User: The target is an ECF-subfamily RNA polymerase sigma-70 factor from Bacillales, possibly a single domain of it.

Target sequence: MSYSTQIVELAIAGNKQAFEQLLKFESEKLYKIAFLHMRNKEDALDVLQEATYKAYTSIHQLKSPAFFSTWLVKILIRTAYKELERKKKMIQLPEETILFILESNQELDPSIDLSEALAFLNVDYRNVITL

Starting minibinder: SRKEEIKLKLKLIKEFKKIAEKYIKKFEKVKDDPKAVEKLKKEIRKDLRKLFKKYKSVVKMPEEMIEFLIDLIAEGDVNEVLIVLADLLANQ

Structure prediction before any mutation:
């Protein structure tokens, strides 16, 4: 399902609980995109953690609430690319990620255990929010 | 159908890629010339409006989203902008 632009506006205004709710809705997609680039769970979770921290600290700059999802994907991709460069790895062509995104997430196995990914996000997420 | 919609969105992305690659090279040449940058933004804006009008059946792209895409193209990362476009299309 989706969330309203009212929740995004609250997050832009500094409401930490609103930001946390938005990440809950987006985290599955973000993790899978990160995994497609990083090719292992630990690196994907590190990228997701860093991207969510960057998003939290910069969401005040988001001018249009309608762009939240796409703006967040942009931050995630930039974070993944920066990490691949730092590890001296090649950045792959985007076709797999594009297909994943266009196929409406329904093509990914819903039985993928998201509990660990959400737990890592909640831990790092809580640290960001308590800051 | 869903498969036909995805096929049209992929075709749009391929055409967008050609436009983005063309303009990324042009933006690199003008670097810190604000007047040349604005002229290029006007040119690419026209190209993108035409592209999204052609694919009106699968996309509604507000001017604000077109400006967002132009800014990304000016930053020079084709792979990033294609993934961002895919996300915009999937949220339609």
């Amino acid at each position: 399902m989706s969330y309203s632009t009212q929740i995004v506006e609250l997050a832009i205004a500094g409401n930490k609980q609103a930001f946390e709710q938005l990440l809950k809705f987006e985290s599955e997609k973000l993790y899978k995109i990160a995994f497609l680039h990083m090719r292992n769970k630990e690196d994907a979770l590190d990228v997701l953690q860093e991207a969510t921290y960057k998003a939290y600290t910069s969401i005040h700059q988001l001018k249009s609430p309608a762009f939240f999802s796409t703006w967040l994907v942009k931050i995630l991709i930039r974070t993944a690319y920066k990490e691949l460069e730092r590890k001296k790895k090649m950045i792959q062509l985007p076709e797999e990620t594009i297909l994943f995104i266009l196929e409406s997430n329904q093509e990914l196995d819903p039985s993928i255990d998201l509990s660990e990914a959400l737990a890592f996000l909640n831990v790092d997420y809580r640290n960001v929010i308590t800051l | 159908s869903r498969k036909e919609e995805i096929k049209l969105k992929l075709k749009l992305i391929k055409e967008f890629k050609k436009i983005a690659e063309k303009y990324i090279k042009k933006f690199e040449k003008v670097k810190d010339d604000p007047k040349a940058v604005e002229k290029l933004k006007k040119e690419i804006r026209k190209d993108l409006r035409k592209l999204f009008k052609k694919y009106k059946s699968v996309v509604k792209m507000p001017e604000e989203m077109i400006e967002f895409l132009i800014d990304l193209i000016a930053e020079g990362d084709v792979n990033e902008v294609l993934i961002v476009l895919a996300d915009l299309l999937a949220n339609q």

Model: All structures and binding effects here are predicted from computer models, not measured.

User: The first variant changes binder phenylalanine 68 to methionine and asparagine 91 to leucine. Phe68, in helix 3, rests on target Phe67, while Asn91, in helix 4, grazes target Ser69 and Thr70. Is this a better binder than the starting design, our reference?

Model: No, it is predicted to be poorer, so the reference stays. Met68 touches target Phe67 and Thr70, and Leu91 only brushes Thr70. Losing an aromatic ring or a polar amide could each be responsible.

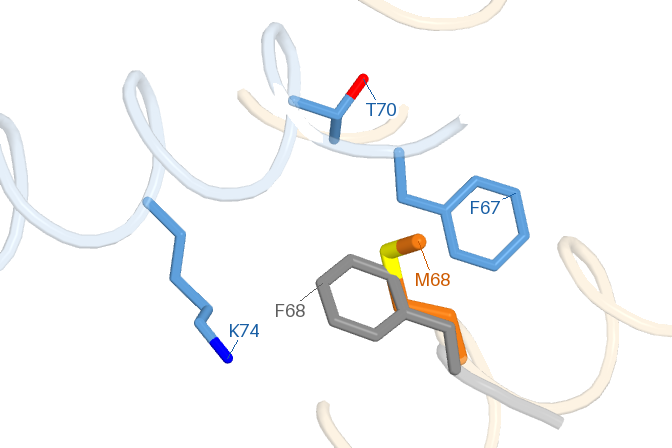
Phenylalanine 68 to methionine near target Phe67, Thr70 and Lys74, with the old side chain gray, the new one orange and target residues blue. Each close-up shows one of several predicted models, with close polar atoms joined by dashes; the text follows the consensus of the predictions, so the two can differ.

User: Next come leucine 10 to lysine and leucine 85 to phenylalanine. Leu10, in helix 1, lies against target Leu99 and Leu102; Leu85, in helix 4, has no steady target contact. Variant and reference bind about equally: true or false?

Model: False; the variant is predicted to bind better and becomes the reference. Lys10 still touches target Leu99 and adds a salt bridge to Glu103, while Phe85 makes no lasting contact. Lysine's long stem and charged tip may suit this edge of a hydrophobic patch, though neither mutation is tested alone.

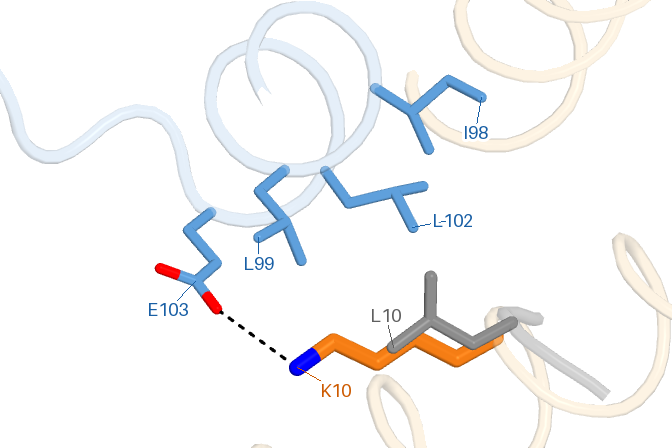
Leucine 10 to lysine near target Ile98, Leu99, Leu102 and Glu103.

User: Would alanine 74 to phenylalanine with leucine 82 to lysine improve the binder? Ala74, in helix 3, has no stable contact with the target, and Leu82, in helix 4, sits on target Pro94.

Model: Probably, yes; predicted binding improves, and both mutations carry forward. Lys82 keeps target Pro94, reaches Ile98 and pairs with Glu95, while Phe74 stays off the interface. Binder Asp71 and Glu75 also gain salt bridges to target Lys63 and Lys74. Better charge pairing is a plausible reason, but the credit cannot be divided.

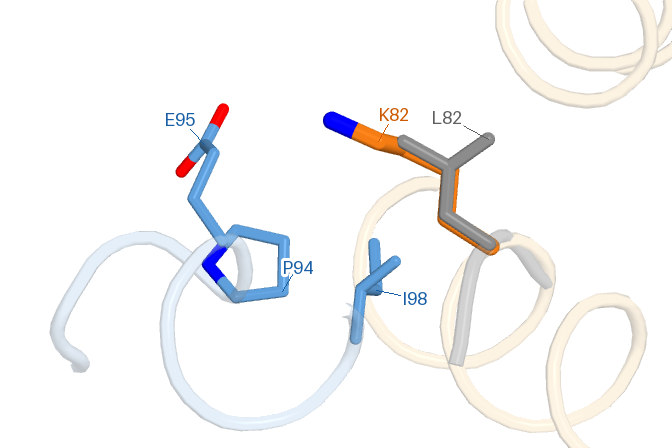
Leucine 82 to lysine near target Pro94, Glu95 and Ile98.

User: Does phenylalanine 68 to tyrosine with glutamate 80 to phenylalanine leave binding unchanged? Phe68 now touches target Phe67 and Thr70. Glu80, in helix 4, lies along target Lys74 and Ile77 and forms a salt bridge with Arg78.

Model: No, predicted binding drops sharply. Tyr68 keeps the same partners. Phe80 lies against target Lys74, Ile77 and Arg78 but cannot form the salt bridge, and binder Asp71 loses its own. This basic patch probably prefers an acid, although the tyrosine may also cost something.

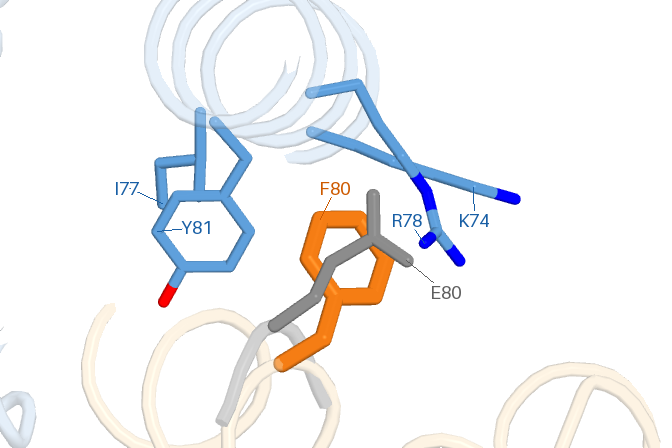
Glutamate 80 to phenylalanine near target Lys74, Ile77, Arg78 and Tyr81.

User: Is methionine 61 to asparagine a gain or a loss? Met61 sits in a binder loop, with no persistent target contact.

Model: A predicted gain, so this variant becomes the reference. Asn61 makes no steady contact either, and a few contacts elsewhere fade, so the contacts do not explain the result. Asparagine may simply suit the loop better.

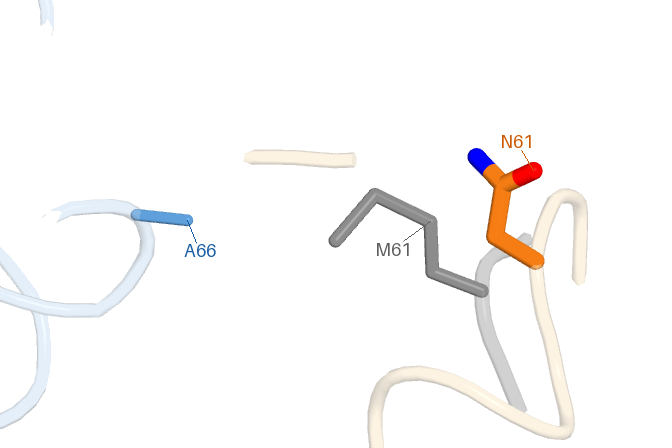
Methionine 61 to asparagine near target Ala66.

User: Take valine 84 to isoleucine with leucine 88 to methionine, both in helix 4. Val84 touches target Lys74, and Leu88 rests on target Phe67 and Thr70. Is the variant tighter or looser than the reference?

Model: Looser, in the prediction. Ile84 adds target Thr70 and Val73, and Met88 keeps leucine's partners, but binder Glu75 loses its salt bridge to target Lys74. The new shapes may fit less well despite touching more; which mutation matters is unclear.

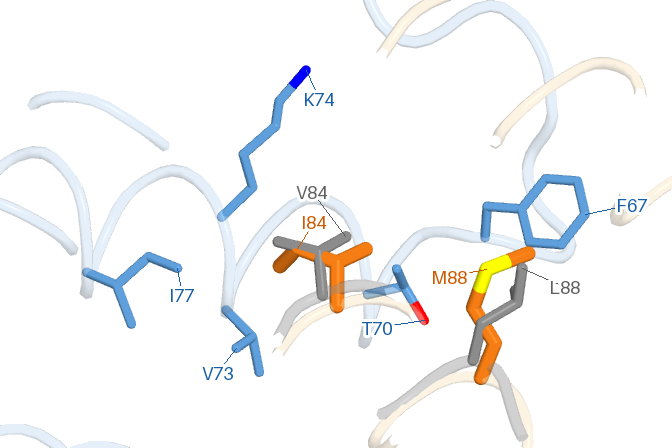
Valine 84 to isoleucine and leucine 88 to methionine near target Phe67, Thr70, Val73, Lys74 and Ile77.

User: In helix 3, binder Asp71 forms a salt bridge with target Lys63. Does aspartate 71 to tryptophan give a better binder?

Model: No, the model makes it a poorer one. The new ring leans on target Lys74 and the target's own Trp71, but the salt bridge is gone. That packing apparently fails to repay the lost charge pair.

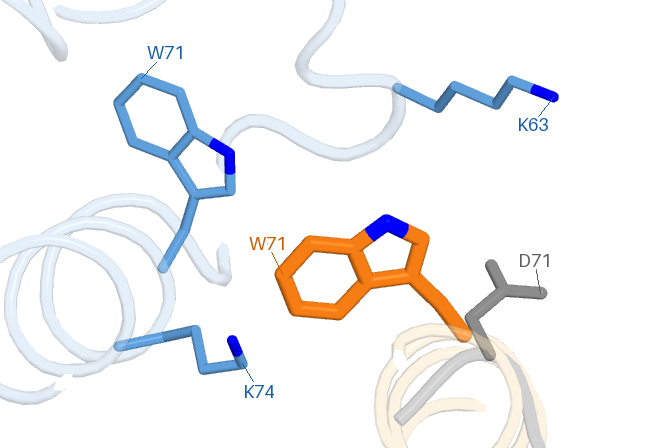
Aspartate 71 to tryptophan near target Lys63, Trp71 and Lys74.

User: Consider lysine 82 to isoleucine with aspartate 87 to methionine. Lys82 contacts target Pro94, Glu95 and Ile98. Asp87, in helix 4, pairs with target Lys29, hydrogen-bonds to Thr70 and touches Val73 and Ile101. The claim is that binding stays about equal. True or false?

Model: False; predicted binding is far worse. Ile82 retains target Pro94 and Ile98, and Met87 lies against Ser69, Thr70, Val73 and Ile101. Neither can supply the old salt bridges, and the hydrogen bond goes too, which likely explains the drop.

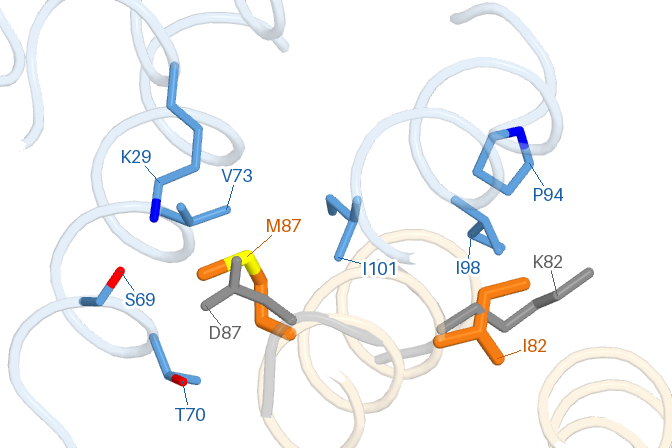
Aspartate 87 to methionine and lysine 82 to isoleucine near target Lys29, Ser69, Thr70, Val73, Pro94, Ile98 and Ile101.

User: Would aspartate 87 to methionine help when paired with isoleucine 83 to leucine? Asp87 has those same partners, and Ile83, in helix 4, nestles against target Ile77, Pro94 and Thr97.

Model: Probably not; it looks far worse in the model. Leu83 trades target Pro94 for Ile98, while Met87 touches target Lys29 and Thr70 without the polar bonds. Losing aspartate is the common thread with the previous variant, though leucine may contribute.

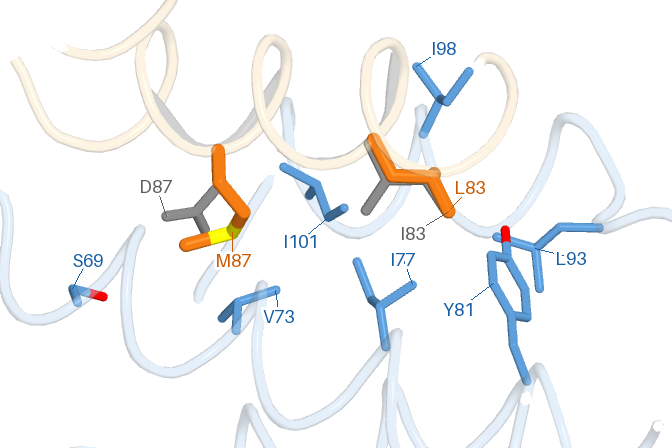
Isoleucine 83 to leucine and aspartate 87 to methionine near target Ser69, Val73, Ile77, Tyr81, Leu93, Ile98 and Ile101.

User: Does asparagine 79 to leucine with alanine 86 to isoleucine leave binding as it is? Both are in helix 4, Asn79 against target Tyr81 and Ala86 against target Ile98.

Model: No, computed binding falls steeply. Leu79 stays on target Tyr81, while Ile86 meets Glu95, Ile98 and Leu99. The binder shifts position, and helix 1 loses contacts with target Ile98, Leu102 and Glu103. Isoleucine may be too bulky for alanine's space.

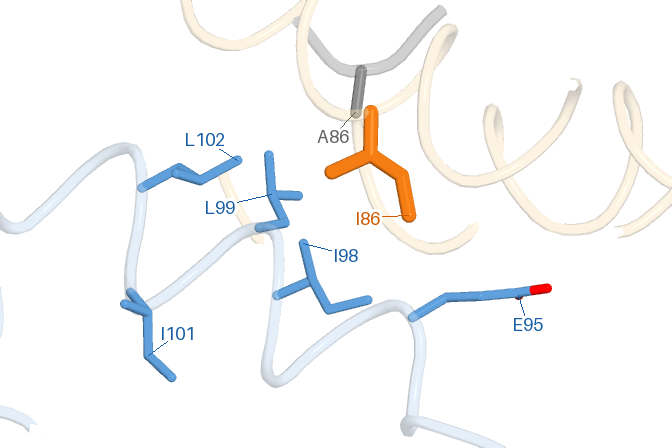
Alanine 86 to isoleucine near target Glu95, Ile98, Leu99, Ile101 and Leu102.

User: Gain or loss for leucine 88 to phenylalanine with asparagine 91 to glycine? Leu88 sits on target Phe67 and Thr70, and Asn91 now hydrogen-bonds to target Ser69 and Thr70.

Model: A large predicted loss. Phe88 only skims target Thr70, and Gly91 has no side chain to bond with those hydroxyls. A poorly seated ring, the missing hydrogen bonds and glycine's tendency to loosen a helix could all contribute.

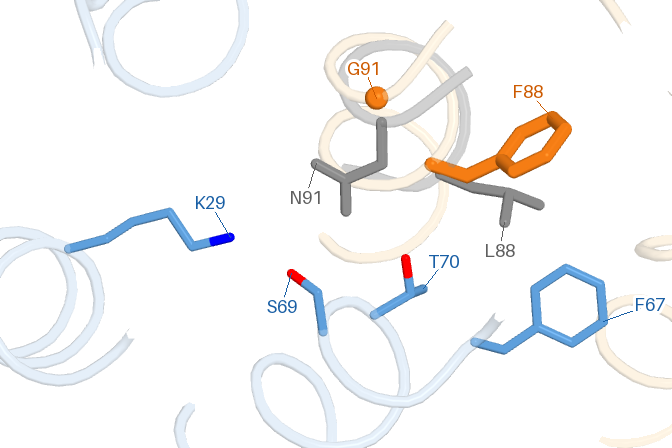
Leucine 88 to phenylalanine and asparagine 91 to glycine near target Lys29, Phe67, Ser69 and Thr70.

User: Is phenylalanine 68 to serine with alanine 90 to valine tighter or looser? Phe68 covers target Phe67 and Thr70, and Ala90, in helix 4, touches target Ile101.

Model: Much looser, by prediction. Ser68 hardly reaches target Phe67. Val90 adds target Leu102, but neighboring binder Asn91 loses its hydrogen bond to Thr70. Serine probably leaves a hydrophobic surface uncovered, and valine may crowd the end of the helix.

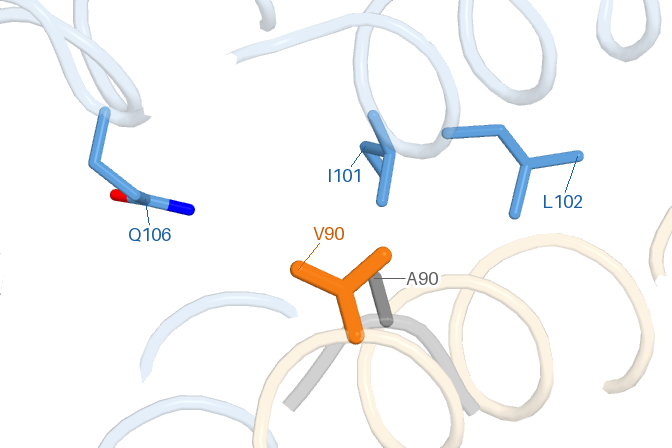
Alanine 90 to valine near target Ile101, Leu102 and Gln106.

User: Binder Phe68 and Leu88 both rest on target Phe67 and Thr70. Does combining phenylalanine 68 to tyrosine with leucine 88 to phenylalanine make a better binder?

Model: No, it is expected to be much poorer. Phe88 keeps both partners, but Tyr68 loses target Thr70, and binder Asp87 switches its hydrogen bond from Thr70 to Ser69. This shared patch may not accommodate larger side chains.

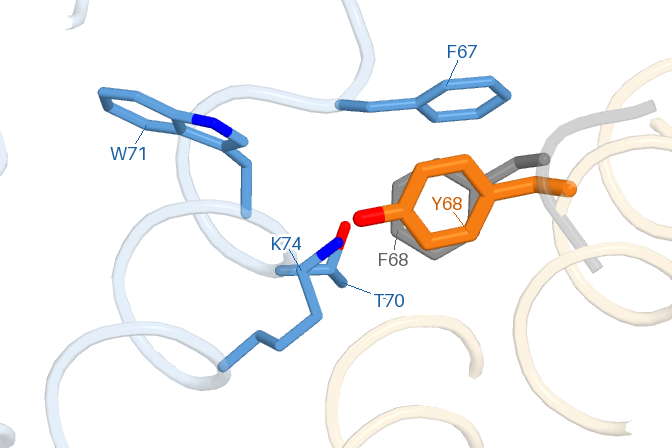
Phenylalanine 68 to tyrosine near target Phe67, Thr70, Trp71 and Lys74.

User: Now aspartate 71 to tryptophan comes with lysine 82 to valine. Asp71 pairs with target Lys63; Lys82 pairs with target Glu95 and touches Pro94 and Ile98. True or false: this variant matches the reference?

Model: False; modelled binding is far worse. Binder Trp71 touches target Lys74, Val82 retains only Ile98, and both salt bridges vanish. The tryptophan alone costs less, which suggests that losing Lys82 adds to the damage.

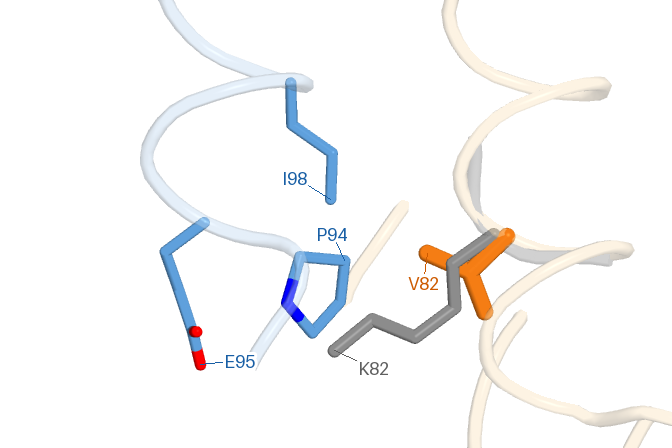
Lysine 82 to valine near target Pro94, Glu95 and Ile98.

User: Would asparagine 79 to leucine alone improve the binder? Asn79 leans on target Tyr81.

Model: Probably not; predicted binding looks unchanged, and the reference stays. Leu79 touches the same ring, so the amide seems dispensable. This points to alanine 86 to isoleucine as the main problem in the earlier pairing.

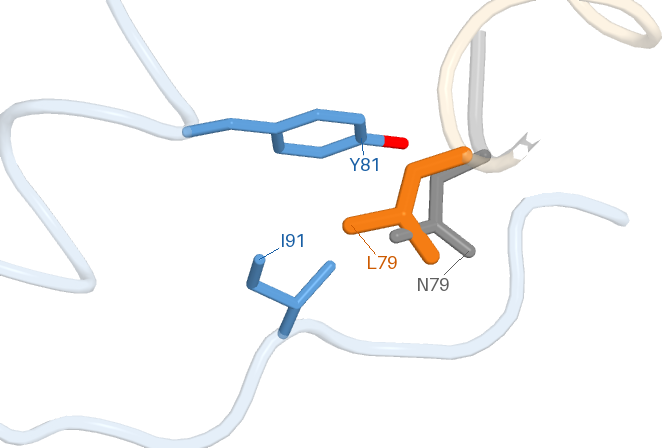
Asparagine 79 to leucine near target Tyr81 and Ile91.

User: Is binding unchanged by glutamate 75 to valine with aspartate 87 to methionine? Glu75, in helix 3, forms salt bridges with target Lys74 and Arg78, and Asp87 bonds to target Lys29 and Thr70.

Model: No, predicted binding goes far down. Val75 touches target Val73 and Lys74, while Met87 lies against Leu36 and Ile101, away from aspartate's polar partners. Removing both acids probably leaves the target's positive charges unmatched.

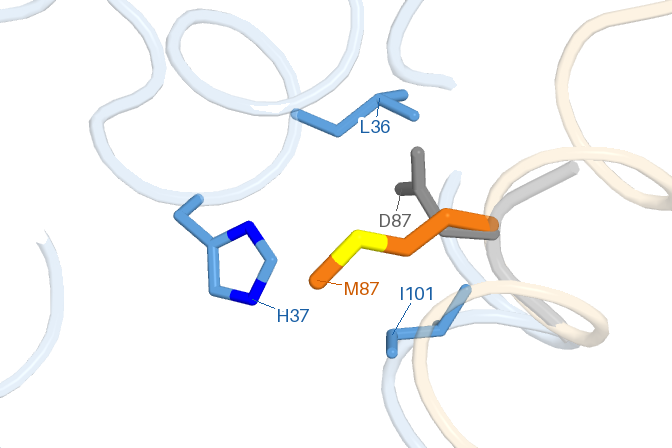
Aspartate 87 to methionine near target Leu36, His37 and Ile101, with the old binder overlaid on the new pose.

User: Are glutamate 64 to glutamine and asparagine 79 to glutamine together a gain or a loss? Glu64, in helix 3, just brushes target Phe67, and Asn79 touches target Tyr81.

Model: Neither, according to the prediction, so they are not kept. Gln64 still grazes target Phe67, and Gln79 stays on Tyr81. With no salt bridge at stake, these conservative mutations seem to matter little.

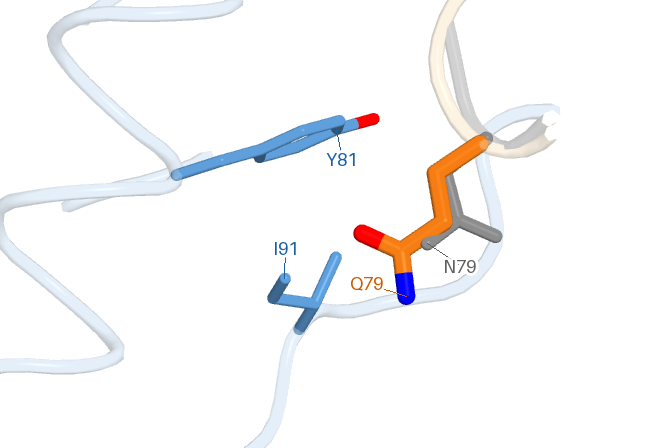
Asparagine 79 to glutamine near target Tyr81 and Ile91.

User: Is arginine 2 to glutamine with valine 84 to leucine tighter or looser? Arg2, in helix 1, rests on target Glu103 and hydrogen-bonds to its backbone; Val84 touches target Lys74.

Model: Neither; predicted affinity about matches the reference, which stays. Gln2 has no lasting target contact, while Leu84 spreads across target Thr70, Val73, Lys74 and Ile77. The mutations may offset each other, or both may be nearly neutral.

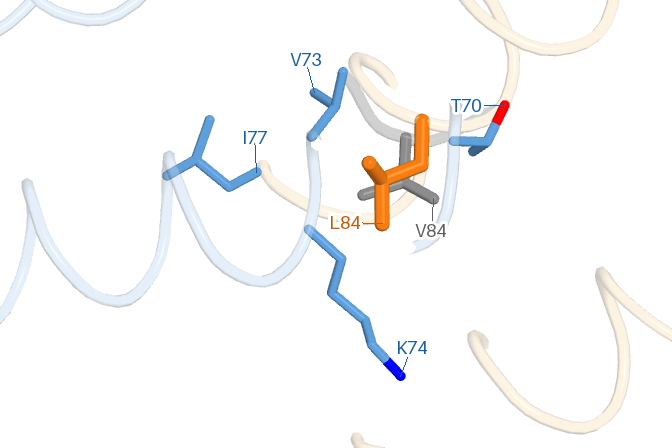
Valine 84 to leucine near target Thr70, Val73, Lys74 and Ile77.

User: Which design is best overall, and what does this target want?

Model: The best carries leucine 10 to lysine, methionine 61 to asparagine, alanine 74 to phenylalanine, leucine 82 to lysine and leucine 85 to phenylalanine. It is predicted to bind far better than the start, with a confidently modelled interface, although the Lys10 salt bridge does not persist in it.

Final sequence: SRKEEIKLKKKLIKEFKKIAEKYIKKFEKVKDDPKAVEKLKKEIRKDLRKLFKKYKSVVKNPEEMIEFLIDLIFEGDVNEVKIVFADLLANQ

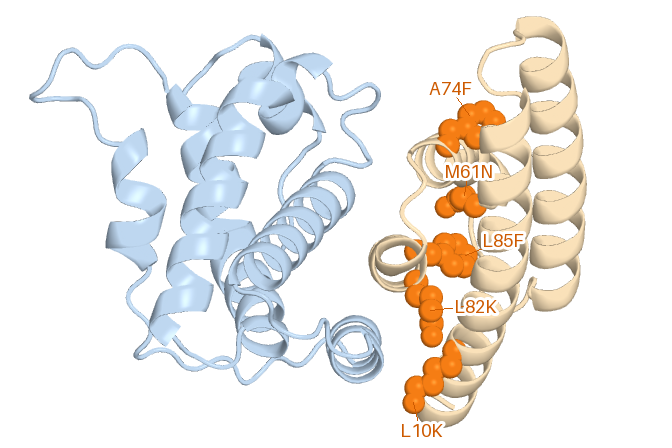
The whole final complex, with the target pale blue, the binder pale orange and side chains that differ from the start as orange spheres.

The predictions favor an interface carried by binder helices 3 and 4, with helix 1 touching target Ile98, Leu102 and Glu103. They favor matched charges: binder Asp71 for target Lys63, Glu75 and Glu80 for the Lys74 and Arg78 patch, Lys82 for Glu95, and Asp87 for Lys29. Binder Asn91 supplies a polar partner for target Ser69 and Thr70.

Hydrophobic positions appear to need a close fit: binder Phe68 and Leu88 on target Phe67 and Thr70, Ile83 against Ile77, Pro94 and Thr97, and small alanines at 86 and 90 facing Ile98 and Ile101. Binder positions 64 and 79 look tolerant, and the loop favors asparagine over methionine at 61.

Most mutations come in pairs, so individual preferences remain inferences. Still, the predictions argue against enlarging Ala86, disturbing Phe68 or Leu88, and trading a salt bridge for hydrophobic packing.